Antibody changes against a Eubacteriales carrier domain-containing protein

The target, a carrier domain-containing protein from Eubacteriales (target residues carry no prefix): MEKEQIVTKLTEVIHDVLPELDEVDMHANMVNEYGVNSVSLIRLLVAAESKFDISFTDYELALSDYDSFSDIAAVIAEKLA

The starting antibody Fv (heavy chain H: and light chain L:, each numbered sequentially): VH: QVQLVQSGPEVKKPGTSMKISCKASGFTLTNYYVQWVRQARGQRLEWIGWILFGFGFDNYAQKFQERVTITRDMSTSTAYMELSSLRSEDTAVYYCAANEGPNRAFDYWGQGTLVTVSS VL: DIQMTQSPSSLSASVGDRVTITCRASQSVRDRLNWYQQKPGRAPKLLIYAASNLHSGVPSRFSGSGSGTDFTLTISSLQPEDFATYYCQQIRPSRTTFGQGTKLEIK

Structure prediction before any mutation:
Amino acid sequence: MEKEQIVTKLTEVIHDVLPELDEVDMHANMVNEYGVNSVSLIRLLVAAESKFDISFTDYELALSDYDSFSDIAAVIAEKLA
Amino acid sequence: QVQLVQSGPEVKKPGTSMKISCKASGFTLTNYYVQWVRQARGQRLEWIGWILFGFGFDNYAQKFQERVTITRDMSTSTAYMELSSLRSEDTAVYYCAANEGPNRAFDYWGQGTLVTVSS
Amino acid sequence: DIQMTQSPSSLSASVGDRVTITCRASQSVRDRLNWYQQKPGRAPKLLIYAASNLHSGVPSRFSGSGSGTDFTLTISSLQPEDFATYYCQQIRPSRTTFGQGTKLEIK
């Protein structure tokens, strides 16, 4: 799966979990620009597990580990390899 | 035999750009993050950003976000870091490094590239 | 950002001494703390990863301990080749931060 496909699928997940968002900047700070918190992050990651057929470890679930949706996309890419 | 080899030292004038290469030898970068770090004389190591080599996802420290671009060429196993609008305080040794996971230590380091910015 | 503060900033010691260097994070980094050795004009070299794991090829006189915010690097019996600057590093998917370094000098 290529970078563009991962970004497209992750954008679908973002809109499913955070339907109030319009166009998202994948490099923007999620907390500051979009109000993502620990609860919405967990919901996003769980939805991504289903969408991509992957599993996140407990080590990967902390909001403080991520600044942007692009950071999440990179972790997803690593799990698909 | 396994190493990261960086391009040679550069002397630059303020306001110009510089671009450093980092080539893997003896291993593949496919599943690696390639990290960029700099060290000014007498200062701590300062993280600039990374690229996930096989996929092309990138990330930058906020301080550098407006001036840095990290790219890669998969056919040559080479990553690049370009820093624009150079200032004298950008004078430093620039290192590339590589790690296999987002939370893993930097296993491989390039030899460093001295970039001197002076008028 | 997570600030990494090392103590001491510099240290003089003799061959055979036991040396302890500390690193404090401004907030918990769990076990995601690495230690590097750097000699003048050379790239850093990984010593310890994930707080306490010895990297391949690193002598057993090096050890790391701690979790959360407080971490320690110990050299049990200092050798001539151990005089260098030591850095701690926290690492996350989004970013990494290094301590300011501890310079270990020959007494």

All structures and outcomes here are computed by a prediction model, so real binding may differ.

True or false: is the H:L52->W candidate predicted to bind less tightly than the starting design? True, and by a wide margin. In CDR-H2, H:L52 rests against A74 on a target helix. With tryptophan, the model finds no reliable way to place the antibody. A plausible reading is that the double ring is too bulky for a spot that leucine already fills. The starting design remains the working design.

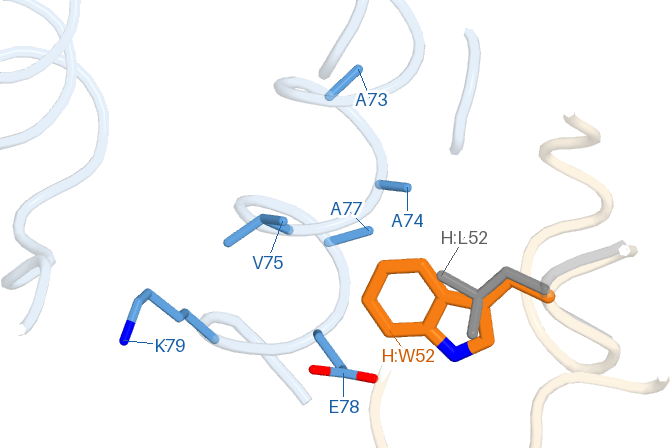
H:L52->W laid onto the earlier design's pose near A74, A77 and E78, with the old side chain gray, the new one orange and target residues blue. Throughout, dashed lines are the polar contacts of just the one model drawn; the text goes by what most predictions agree on, which may be fewer bonds.

Which bin does H:G101->M belong in: stronger binder, weaker binder or no change? Stronger binder, with a large predicted gain. Glycine at this CDR-H3 position only grazes E78, whereas methionine lies against it. H:R104 also gains a salt bridge to E78, while L:R92 stops packing against D65. The flexible, nonpolar side chain probably fills empty space beside the glutamate while leaving its charge available. This becomes the working design.

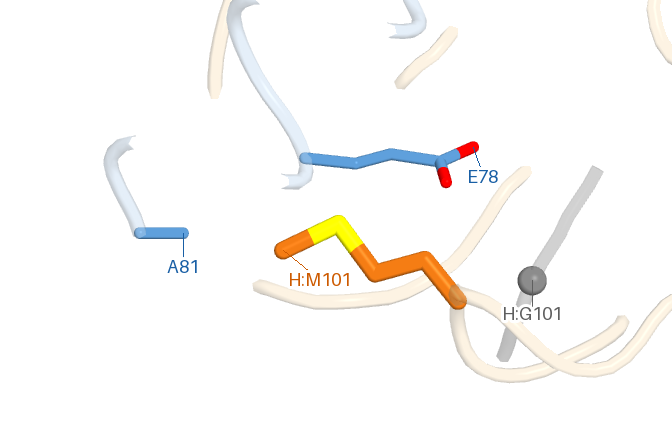
H:G101->M beside target residues E78 and A81.

Does H:W50->M + L:P93->T favor binding or disfavor it? The prediction strongly disfavors it. Before the changes, H:W50 in CDR-H2 covers A74 and L:P93 in CDR-L3 sits against D65. Afterwards there is no dependable pose. Losing the broad tryptophan ring may remove support from the interface, but the two changes cannot be judged separately, and neither is kept.

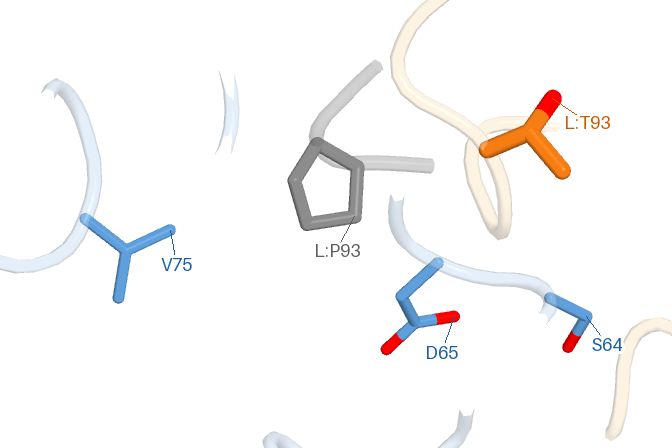
L:P93->T laid onto the earlier design's pose near S64, D65 and V75.

Is it true that L:P93->K + L:S94->D is expected to bind less tightly than the working design? Yes, much less tightly. L:S94 hydrogen-bonds to the backbone of D65 and nestles against Y66, D67 and D71, with L:P93 touching D65 next door. The candidate has no trustworthy pose. An aspartate placed among three target aspartates would likely be repelled, although the lysine may share the blame. Both changes are dropped.

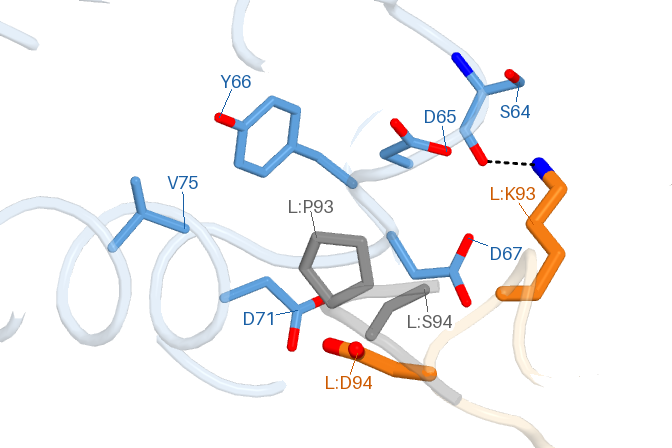
L:P93->K + L:S94->D near target residues D65, Y66, D67 and D71.

Is H:P102->S + L:R32->S + L:P93->G a stronger binder, a weaker binder or no change? Essentially no change is predicted. In CDR-L1, L:R32 gives up its salt bridge to D65 and its hydrogen bond to the Y59 backbone. L:G93 only brushes D65, and H:S102 loses proline's faint contact with E78. However, L:R30 picks up a salt bridge to D65 and H:Y60 meets the target's H27, which may offset the losses. The working design stays.

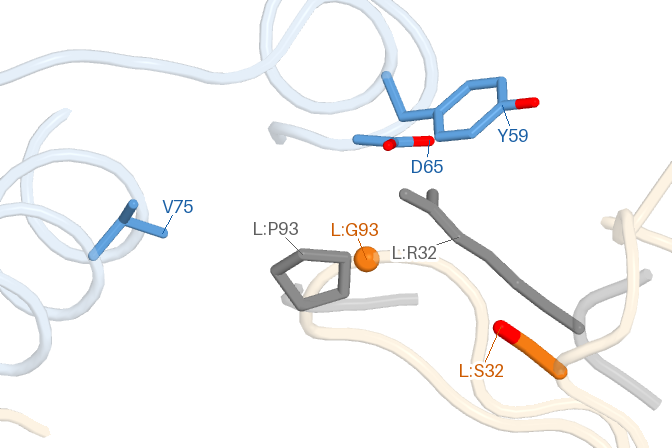
L:R32->S + L:P93->G near target residues Y59, D65 and V75.

Does H:F57->L + H:N59->R + L:S94->D help binding or hurt it? It is predicted to hurt badly. The ring of H:F57 in CDR-H2 spans K3, I6, V7, A73, A74 and A77, a largely nonpolar patch across two helices. H:N59 hydrogen-bonds to D71, and L:S94 holds the D65 backbone. With all three replaced, the model cannot settle on a complex. Leucine may cover too little of the patch, and the aspartate again faces acidic neighbors, but no single cause is isolated. The candidate is discarded.

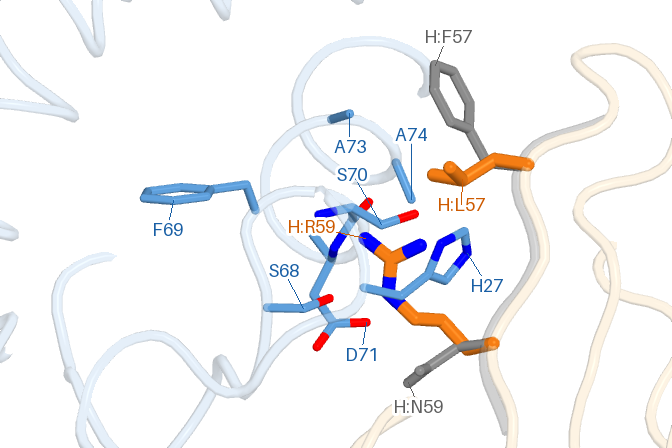
H:F57->L + H:N59->R laid onto the earlier design's pose near D71, A73 and A74.

True or false: does L:H55->Q lower predicted affinity? False; it is roughly equal. Neither histidine nor glutamine at this CDR-L2 position makes lasting contact with the target, and the only contact gained is L:R92 packing against S64. The position seems to lie outside the interface, and the histidine stays.

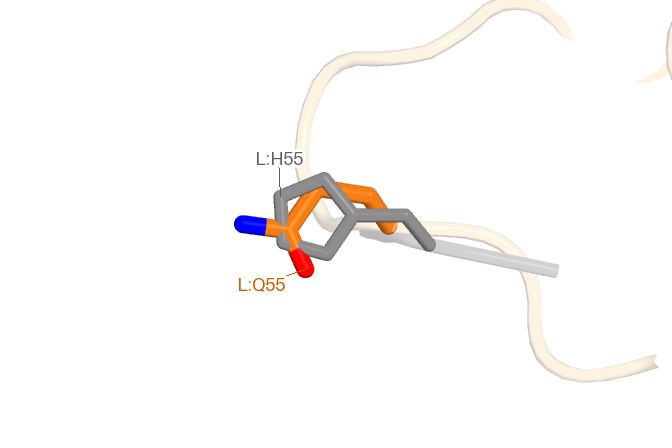
L:H55->Q, with no target residue close enough to be drawn.

Where does H:G56->A + H:R104->K fall: stronger, weaker or unchanged? Much weaker, by prediction. The backbone hydrogen bond from H:G56 to K3 disappears, as does the salt bridge from H:R104 to E78. The antibody shifts, so H:D58 now engages K3, but H:L52 leaves A74 and H:F57 leaves V7. Glycine may permit a turn that alanine strains, and lysine may not reproduce arginine's reach and forked hydrogen bonding. Either could be responsible, and both are set aside.

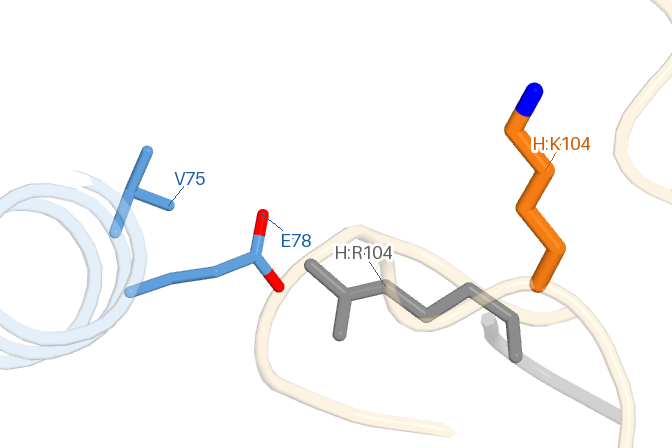
H:R104->K near target residues V75 and E78.

Does L:R92->T + L:P93->I favor binding or disfavor it? It favors it in the model. L:T92 trades arginine's hydrogen bond to the S64 backbone for packing against D65. Where proline touched D65, L:I93 reaches Y66, D71 and V75, and L:R32 also settles against Y59. A branched hydrophobic side chain plausibly suits the tyrosine and valine, though the gain belongs to the pair. Both changes enter the working design.

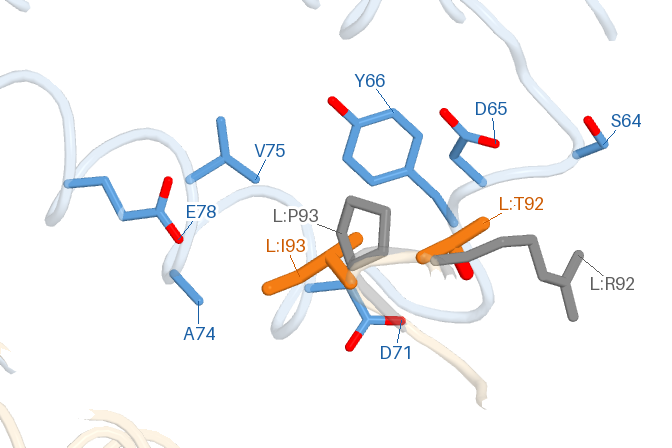
L:R92->T + L:P93->I near target residues S64, D65, Y66, D71 and V75.

True or false: is H:L52->W + H:G56->M + H:N59->H predicted to bind less tightly than the working design? True, by a long way. These CDR-H2 positions contact A74, K3 and D71 respectively, and the altered loop yields no credible pose. The tryptophan has already been damaging alone, and the glycine was also replaced in an earlier poor candidate, so this says little about the histidine. Nothing is carried forward.

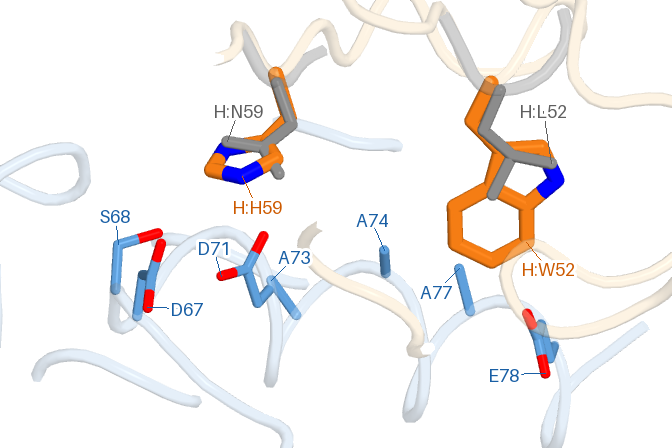
H:L52->W + H:N59->H laid onto the earlier design's pose near D67, D71, A74 and E78.

Which bin fits H:D107->A + L:I93->P: stronger, weaker or no change? A weaker binder is expected. Position H:107 in CDR-H3 has no stable target contact with either residue. Proline at L:93 touches D65 and V75 but loses isoleucine's contacts with Y66 and D71. That loss is the likelier cause, despite small gains at L:R30 and L:S94, although the alanine could affect loop shape indirectly. The working design is unchanged.

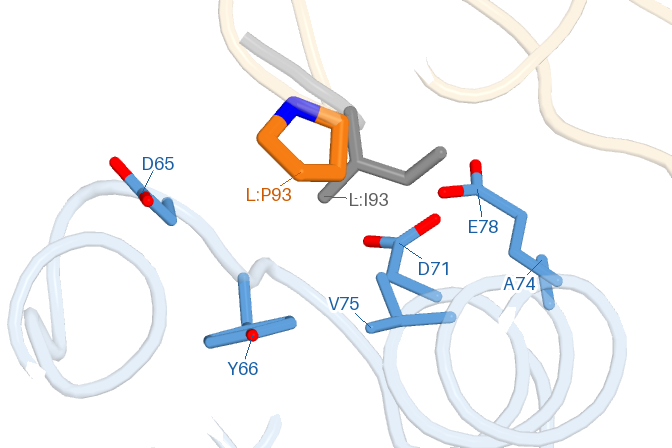
L:I93->P near target residues D65, Y66, D71 and V75.

Does H:P102->G + L:I93->P work for binding or against it? Against it, the model predicts. H:G102 makes a backbone hydrogen bond to E78, which proline only skimmed, but L:P93 again lets go of Y66 and D71. Two weaker candidates now share the return to proline, strengthening the inference that isoleucine matters. This pair is not adopted.

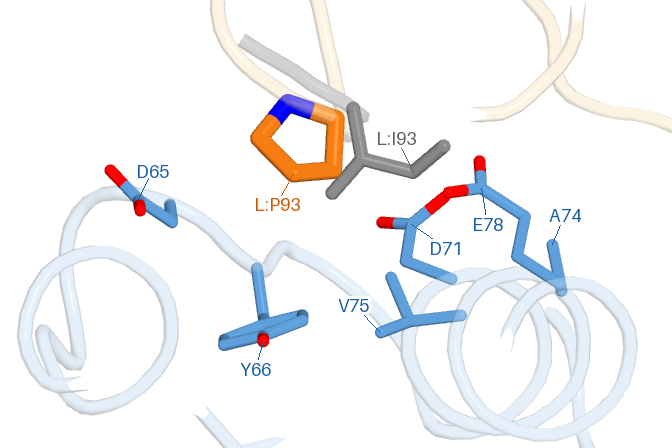
L:I93->P shown with target residues Y66, D71, A74 and V75.

Is it true that H:N59->H + H:P102->G + L:D31->N reduces predicted affinity? No, it increases it. Asparagine at H:59 hydrogen-bonded only to D71, while histidine bonds to and packs against both D67 and D71. H:G102 again forms its bond to E78, presumably using the backbone NH that proline lacks. H:M101 extends to A81, though L:R32 stops packing against Y59. Position L:31 in CDR-L1 hardly meets Y59 either way, but asparagine removes a negative charge near an acidic target. The credit cannot be divided, and all three changes join the working design.

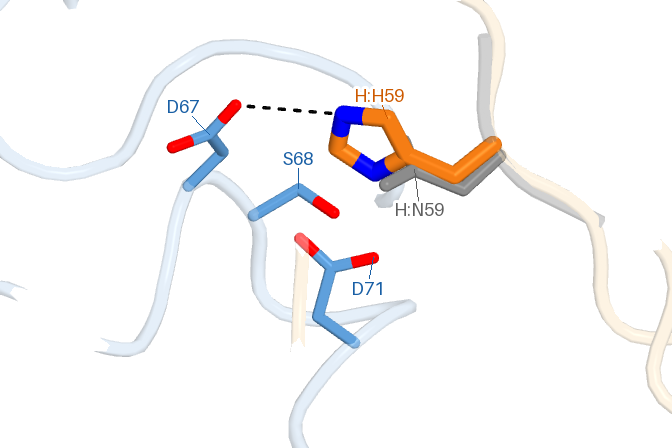
H:N59->H beside target residues D67, S68 and D71.

On this new working design, does H:L52->W give a stronger binder, a weaker binder or no change? A far weaker one is predicted. This time there is a pose to inspect: tryptophan touches A77 and E78 as well as leucine's partner, A74. But H:W50 loses A74, and H:F55 gives up I6 and A81 while gaining K3. The larger ring appears to win its own contacts by displacing its neighbors, consistent with the earlier poor results here. Leucine stays.

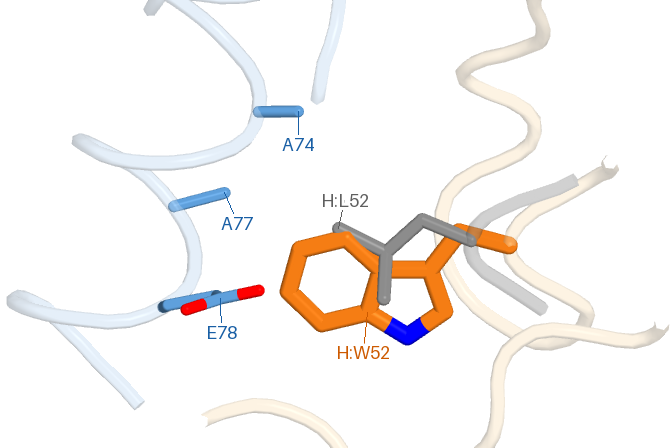
H:L52->W beside target residues A74, A77 and E78.

Does L:R32->Q + L:I93->E favor binding or disfavor it? It is predicted to disfavor it. Neutral glutamine loses the salt bridge to D65. L:E93 keeps the backbone bond to D65 and still meets Y66 and V75, but brings a negative charge close to E78. H:H59 also loses its hydrogen bond to D71, and H:M101 leaves A81. Since an earlier candidate tolerated losing L:R32, repulsion is a reasonable suspect, though it is not tested alone. Neither change is kept.

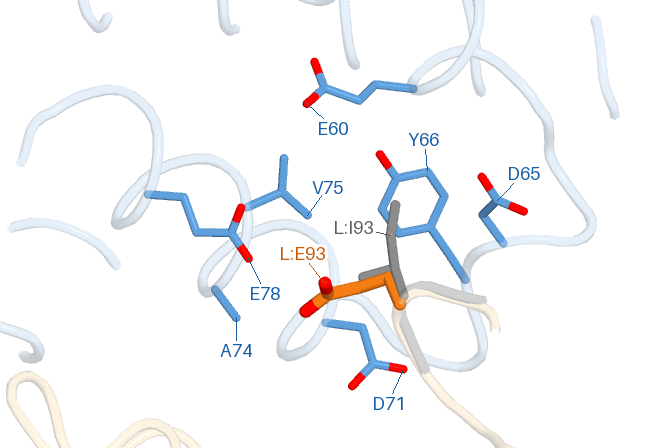
L:I93->E near target residues D65, Y66, V75 and E78.

True or false: is H:F57->I + L:S94->K expected to bind less tightly than the working design? True, and the drop is large. Isoleucine retains K3, A73 and A74 but misses I6, V7 and A77. L:K94 gains a salt bridge to D67 and a bond to the S64 backbone, yet loses serine's hydrogen bonds to D65, D67 and D71. H:H59 also loses D67. An attractive charge apparently cannot make up for the lost fit at these positions, and the candidate is dropped.

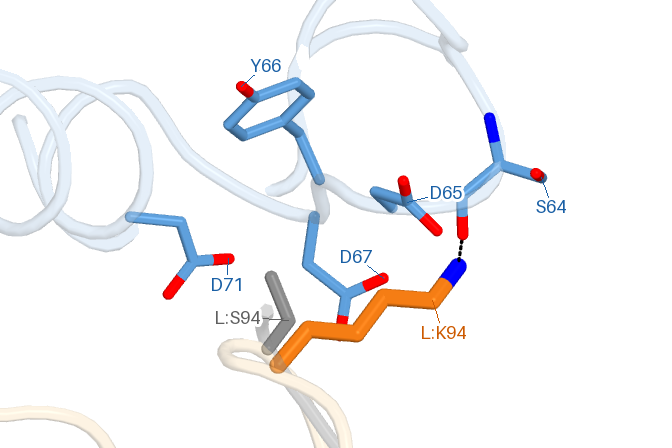
L:S94->K near target residues S64, D65, Y66, D67 and D71.

The best design overall carries H:N59->H + H:G101->M + H:P102->G + L:D31->N + L:R92->T + L:P93->I. Its interface is confidently modelled, and it is predicted to bind much more strongly than the start.

Its sequence is: VH: QVQLVQSGPEVKKPGTSMKISCKASGFTLTNYYVQWVRQARGQRLEWIGWILFGFGFDHYAQKFQERVTITRDMSTSTAYMELSSLRSEDTAVYYCAANEMGNRAFDYWGQGTLVTVSS VL: DIQMTQSPSSLSASVGDRVTITCRASQSVRNRLNWYQQKPGRAPKLLIYAASNLHSGVPSRFSGSGSGTDFTLTISSLQPEDFATYYCQQITISRTTFGQGTKLEIK

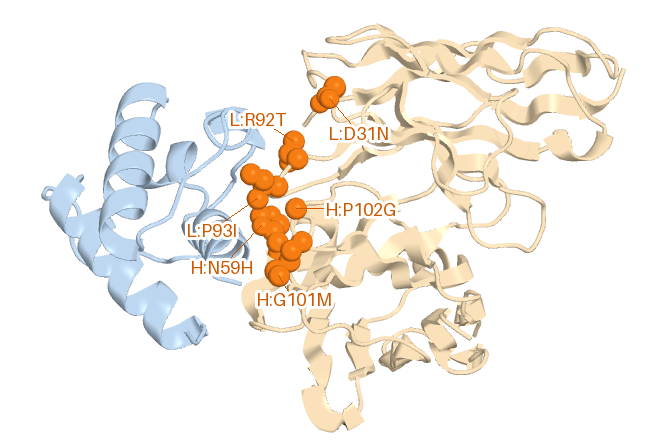
The final complex, with the target pale blue, the binder pale orange and side chains that differ from the start as orange spheres.

The predictions favor a snug nonpolar cover over the target's I6, V7, A73, A74 and A77, supplied by aromatic H:W50, H:F55 and H:F57 with the smaller H:L52, and with H:G56 bonding to K3. Around E78, they favor methionine at H:101, which alone gives a large gain, accompanied by the H:G102 backbone, the H:Y33 hydroxyl and the H:R104 charge.

Along the acidic stretch of D65, D67 and D71, they favor compact hydrogen-bonding residues at L:S94 and H:H59, with L:R30, L:R32 and L:R95 supplying salt bridges and hydrophobic L:I93 against Y66 and V75. They argue against extra bulk at H:52. Less certainly, because these changes came in combinations, they also argue against smaller side chains at H:50 or H:57, replacing H:G56 or H:R104, proline or an acid at L:93, and either charge at L:94.